A Minibinder Against Aminodeoxychorismate Lyase

A tyrosine at the start of a helix marks this site on aminodeoxychorismate lyase from Clostridiales bacterium GWB2_37_7. A 90-residue minibinder faces it with helices 1 and 3. All structures are predicted, and every binding outcome is computed from them rather than measured.

Target: MTLDQVVILASIIEREAKWDKDRKTISAVFHNRLKKNMKLESCATVQYLLKDQKPDLTYEDLKVDSPYNTYMYAGLPIGPISSPGAKSIEAALYPDDVDYLFFFVSKDGSHIFSRTYEEHLNAQNKLK

Starting binder: MSLVEKIVDYIMTFFGQPINSPEARKELREFVKEIDEENLTDEELFELAEKVKDELFERQKKSGKKLSQDELTREIAEILRALLEELRRR

Each mutant is made from, and compared with, the best binder so far, called the working design. Edited residues always belong to the binder.

1. According to the model, Asp42→Asn likely diminishes binding greatly. On helix 3, Asp42 rests against target Thr116 and Tyr117 and hydrogen-bonds to the backbone of Tyr117 and Glu118. The mutant cannot be placed reliably on the target. Asparagine has nearly the same shape, which suggests that the negative charge matters, as it often does at a helix's amino end.

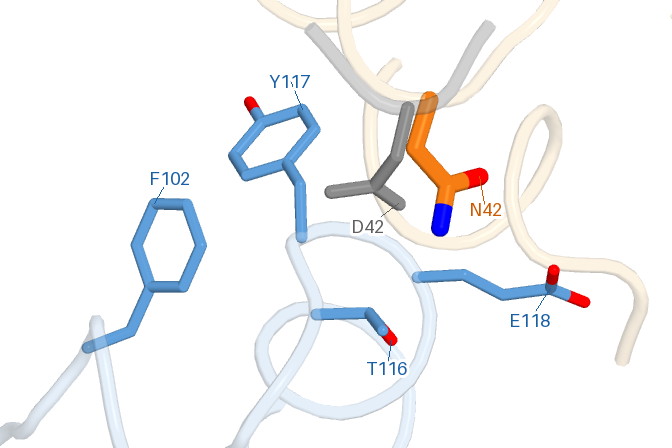
Asp42→Asn overlaid on the earlier pose, with the old side chain gray, the new one orange, and target Phe102, Thr116, Tyr117 and Glu118 blue. In every panel, a dashed line is a polar contact in that particular model; the text follows the consensus of the predictions, so the two can differ.

2. Mutant Tyr10→Asp + Leu45→Phe, assessed against the target, shows a predicted gain in affinity. On helix 1, Asp10 keeps the tyrosine's contact with target Leu121 but gives up Gln124. On helix 3, Phe45 only grazes target Tyr117, where leucine packed. Neither change explains the gain, though a new salt bridge from binder Glu43 to target Lys36 may contribute. Both edits enter the working design.

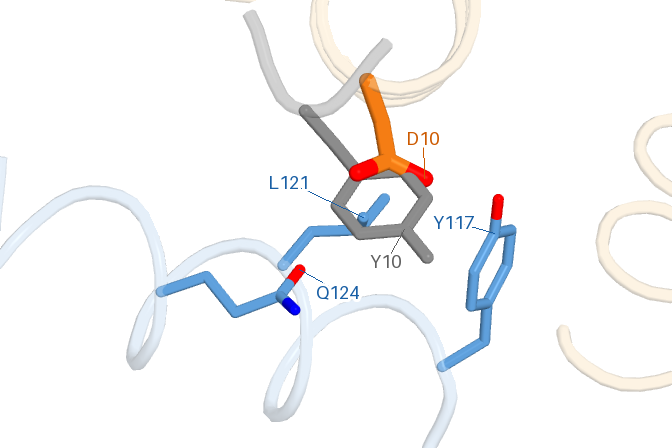
Tyr10→Asp beside target Tyr117, Leu121 and Gln124.

3. In short, Lys6→Tyr gives much worse predicted binding. Lys6, on helix 1, forms a salt bridge with target Glu118 and a hydrogen bond with Asn122. Tyrosine cannot supply the positive charge, which may be why no dependable complex emerges.

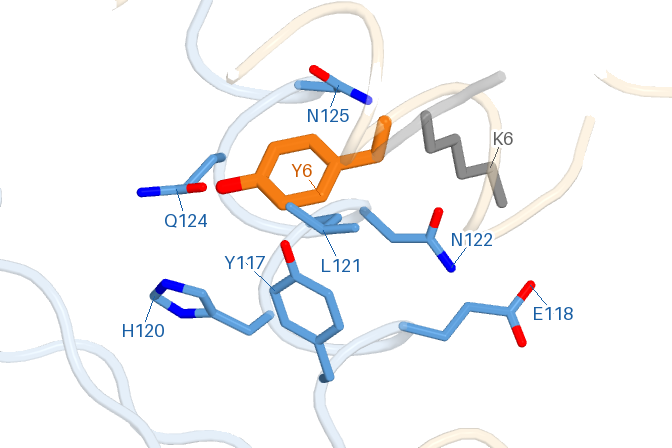
Lys6→Tyr overlaid on the earlier pose, near target Glu118, Leu121 and Asn122.

4. The model indicates that Met1→Leu + Phe57→Glu likely diminishes binding. The terminal methionine only brushes target Asn125, and leucine makes no lasting contact. Phe57, on helix 3, lies against target Tyr59, Glu60 and Lys63, whereas glutamate merely skims Tyr59, Lys63 and Met72. Salt bridges from binder Lys6 and Asp54 also disappear. Lost packing at 57 is a plausible cause, although the edits are not separated.

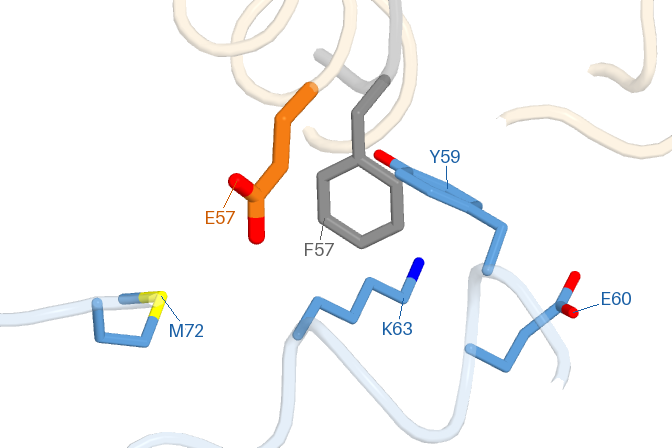
Phe57→Glu with target Tyr59, Glu60, Lys63 and Met72.

5. Mutant Phe14→Tyr + Asp42→Ser shows a large loss in computed affinity. On helix 1, Tyr14 retains target Leu62 but trades Tyr59 for Tyr71. Ser42 preserves the backbone hydrogen bonds without aspartate's packing or charge, and binder Lys6 loses its salt bridge. Hydrogen bonds alone may be insufficient at 42, but Tyr14 could share the blame.

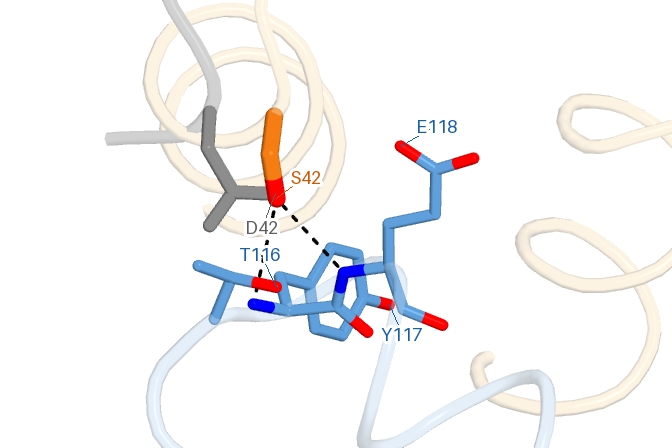
Asp42→Ser with target Thr116, Tyr117 and Glu118.

6. For Ala49→Asp + Glu50→Asp, both on helix 3, the prediction is much worse binding. Ala49 sits against target Tyr117; aspartate keeps that contact and adds a hydrogen bond. Position 50 remains an acid near target Glu41. Burying a charge at 49 may cost more than the bond repays, though neither edit is tested alone.

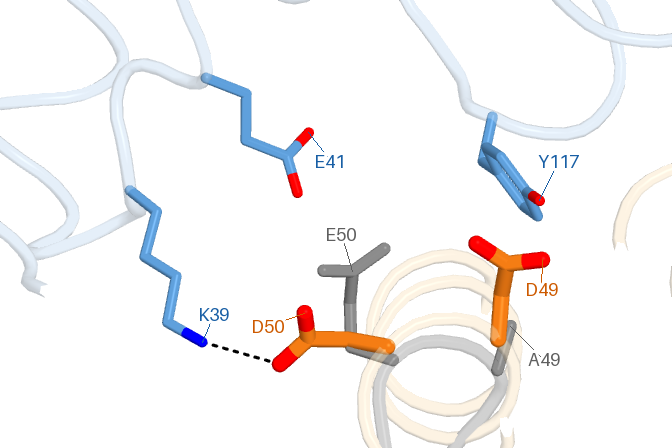
Ala49→Asp + Glu50→Asp with target Lys39, Glu41 and Tyr117.

7. By the model's account, Asp42→Tyr likely weakens binding severely. Aspartate's hold on the backbone of target Tyr117 and Glu118 gives way to an uncertain placement of the whole binder. A bulky neutral ring presumably cannot cap the helix as a small carboxylate does.

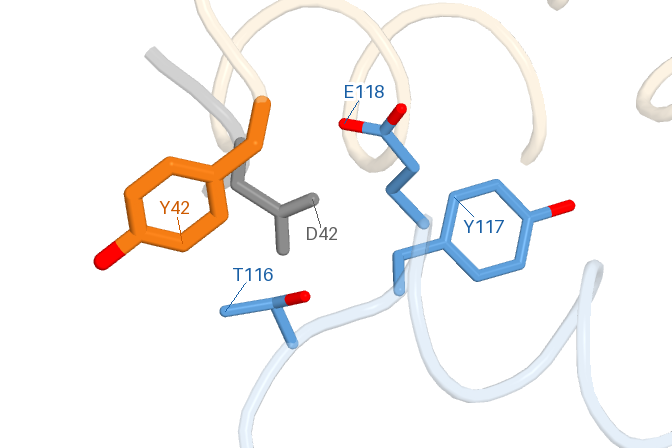
Asp42→Tyr near target Thr116, Tyr117 and Glu118.

8. Mutant Ala49→Phe registers a large loss in predicted affinity. Alanine fits against target Tyr117, but with phenylalanine no convincing bound arrangement is found. There is probably too little room for another ring.

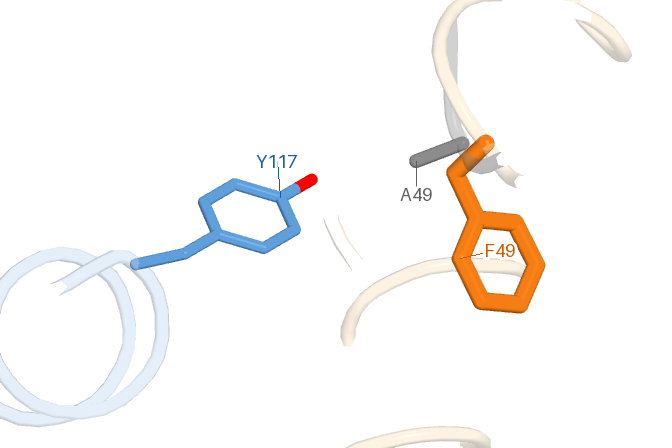
Ala49→Phe beside target Tyr117.

9. In brief, Phe15→Leu is expected to leave binding about the same. Either side chain, projecting from helix 1, meets target Tyr59, so a nonaromatic hydrophobic group seems sufficient. New contacts elsewhere, including a salt bridge from binder Asp54 to target Lys39, bring no clear benefit. The working design keeps Phe15.

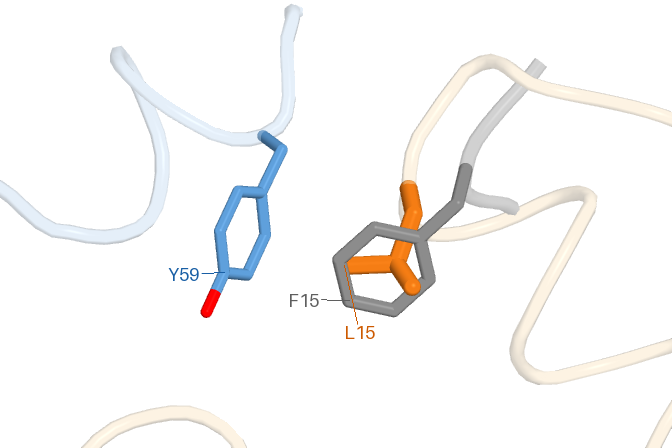
Phe15→Leu beside target Tyr59.

10. According to the model, Ile7→Phe + Asp42→Glu likely diminishes binding sharply. Ile7, on helix 1, packs against target Tyr117, while phenylalanine only brushes Tyr117 and Leu121. Glu42 keeps the charge but loses the backbone hydrogen bonds, and salt bridges from binder Lys6 and Glu43 vanish. The longer acid may overshoot the helix end, although Phe7 could also contribute.

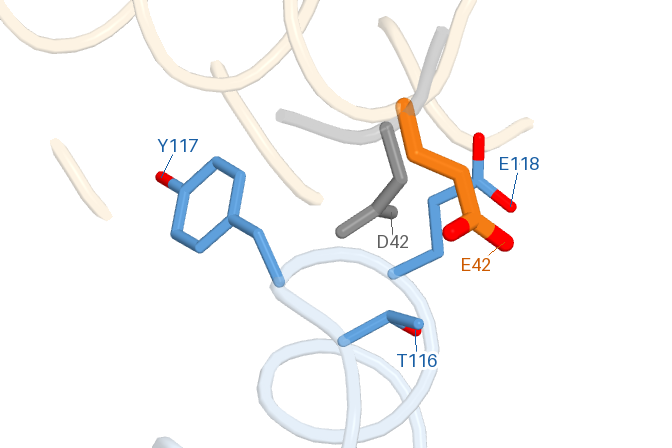
Asp42→Glu with target Thr116, Tyr117 and Glu118.

11. Mutant Phe46→Ala shows a steep fall in computed affinity. From helix 3, Phe46 spans target Met38, Phe102 and Tyr117, whereas alanine reaches only Tyr117. Removing the ring probably leaves a hydrophobic hollow unfilled.

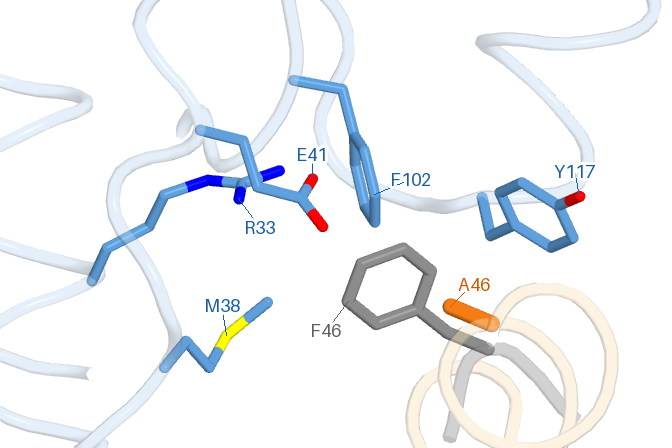
Phe46→Ala among target Arg33, Met38, Glu41, Phe102 and Tyr117.

12. For Ile7→Val + Phe46→Tyr, the prediction is better binding. Val7 maintains contact with target Tyr117. Tyr46 retains the ring's packing and adds hydrogen bonds to target Arg33 and Glu41. Binder Asp10 also gains a hydrogen bond to target Tyr117, and binder Asp54 a salt bridge to target Lys39. The new hydroxyl is an attractive explanation, but its effect is not isolated. Both edits are carried forward.

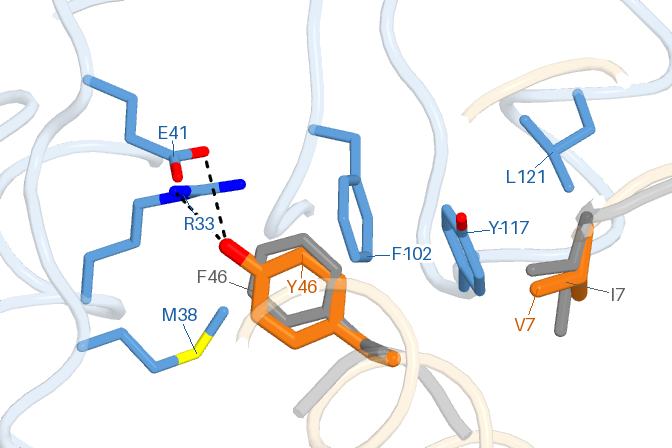
Ile7→Val + Phe46→Tyr with target Arg33, Met38, Glu41, Phe102, Tyr117 and Leu121.

13. The model suggests that Lys6→Leu + Asp42→Lys greatly diminishes binding. Leu6 still touches target Leu121 but forfeits the polar links to Glu118 and Asn122. Lys42 pairs with target Glu118, replacing a like-charge encounter, yet abandons the backbone hydrogen bonds. Binder Tyr46 also loses its bond to target Arg33. The new salt bridge apparently cannot offset these losses.

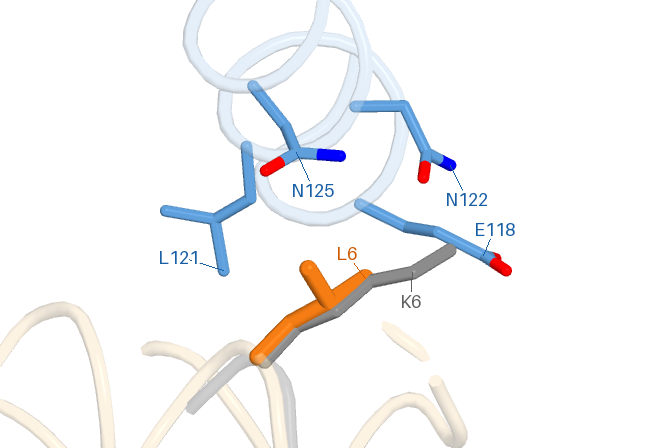
Lys6→Leu with target Glu118, Leu121, Asn122 and Asn125.

14. Mutant Phe57→Met shows essentially no change in predicted affinity. Methionine keeps the ring's contact with target Lys63 while losing Tyr59, so a flexible nonpolar side chain appears adequate here. The working design retains Phe57.

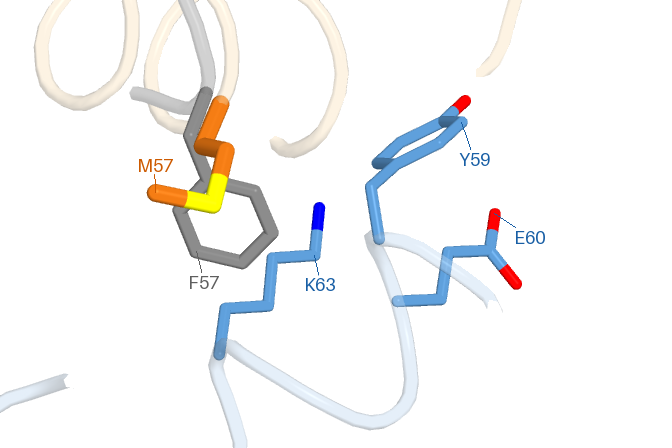
Phe57→Met with target Tyr59, Glu60 and Lys63.

15. In short, Phe15→Leu + Glu43→Tyr gives worse modelled binding. Leu15 again meets target Tyr59. On helix 3, Glu43 lightly touches target Lys36, whereas tyrosine settles against Met38; binder Asp9 also loses its salt bridge to target Lys128. Because Leu15 was neutral earlier, suspicion falls on Tyr43, perhaps because it removes an acid near Lys36.

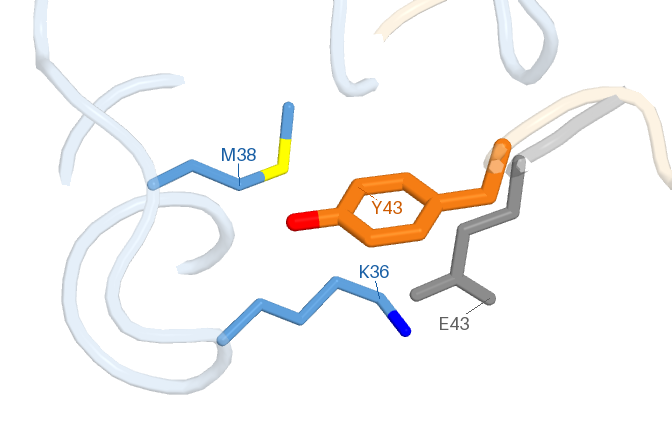
Glu43→Tyr with target Lys36 and Met38.

16. By the model's account, Ala49→Ile likely weakens binding severely. Isoleucine still contacts target Tyr117, but binder Val7 no longer does. Binder Lys6 loses its salt bridge to target Glu118, and binder Tyr46 its bond to target Arg33. The branched side chain may wedge the surfaces apart.

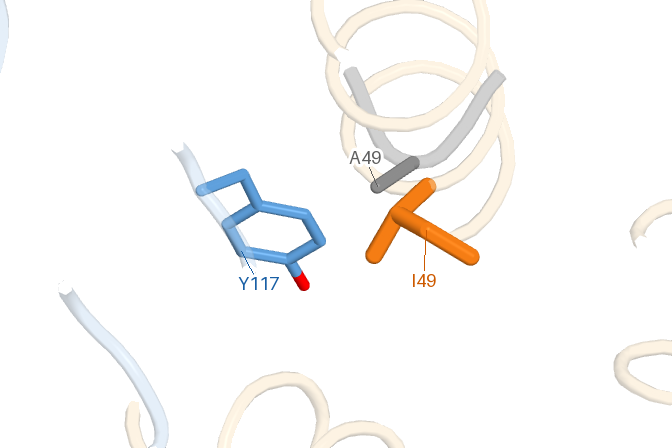
Ala49→Ile beside target Tyr117.

17. Mutant Tyr46→Lys + Phe57→Asp suffers a large loss in predicted affinity. It has no reliable docked position, so new contacts cannot be assigned. Lysine removes the ring lying against target Met38, Phe102 and Tyr117, while aspartate removes the one against Tyr59 and Lys63. Either exchange of packing for charge could be responsible.

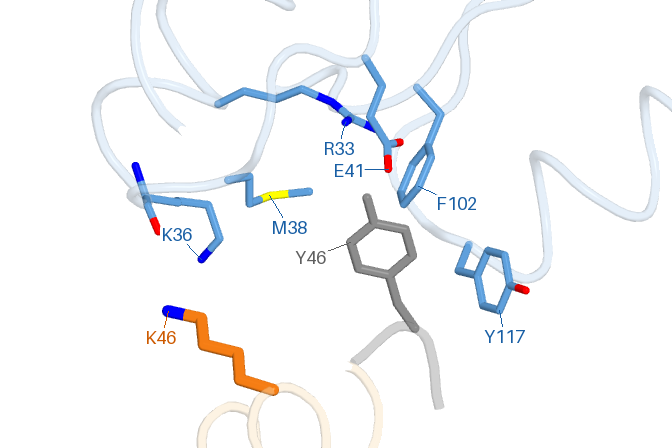
Tyr46→Lys overlaid on the earlier pose, near target Arg33, Met38, Glu41, Phe102 and Tyr117.

18. For Leu56→Ala, the prediction is better binding. Neither residue at this helix 3 position makes a persistent target contact. Elsewhere, binder Phe14 gains packing against target Lys63, and binder Asp9 loses its salt bridge to target Lys128. These contacts do not readily explain the improvement. The edit is kept.

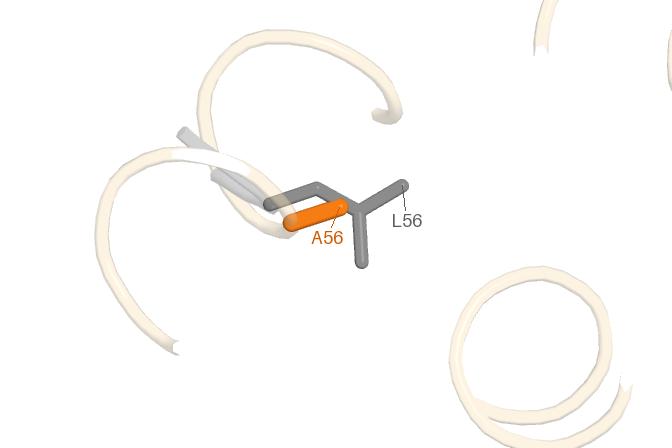
Leu56→Ala, with no target residue near enough to draw.

The best design overall carries Ile7→Val + Tyr10→Asp + Leu45→Phe + Phe46→Tyr + Leu56→Ala. It is predicted to bind far better than the starting binder, with a confidently modelled interface.

Final binder: MSLVEKVVDDIMTFFGQPINSPEARKELREFVKEIDEENLTDEEFYELAEKVKDEAFERQKKSGKKLSQDELTREIAEILRALLEELRRR

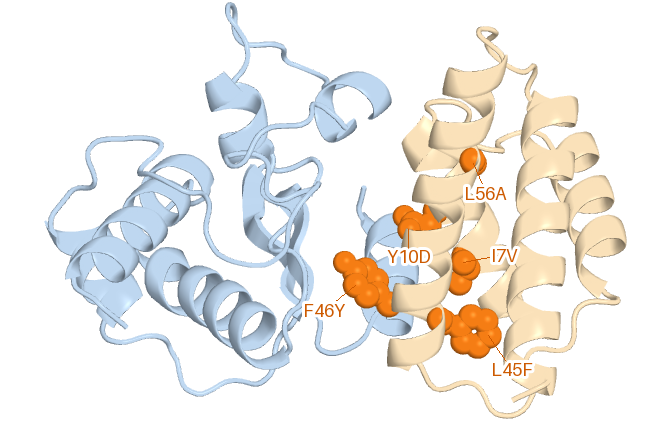
The final complex, with the target pale blue, the binder pale orange, and side chains that differ from the start as orange spheres.

The predictions favor a binder built around target Tyr117. Binder position 42 calls for aspartate, whose length and charge appear suited to the backbone of target Tyr117 and Glu118. Position 49 favors a small alanine against the tyrosine ring. Position 46 favors an aromatic side chain covering target Met38, Phe102 and Tyr117, with tyrosine also reaching Arg33 and Glu41. From helix 1, Lys6 engages target Glu118 and Asn122, while Val7 and Asp10, each introduced alongside another edit, meet Tyr117.

Around target Tyr59 and Lys63, the favored binder presents nonpolar side chains at 14, 15 and 57, with leucine tolerated at 15 and methionine at 57. It also keeps Glu43 near target Lys36 and has alanine at 56, outside the contact surface. The predictions argue against replacing Asp42 or Lys6, enlarging Ala49 or removing the ring at 46, and, less conclusively, against placing an acid at 57.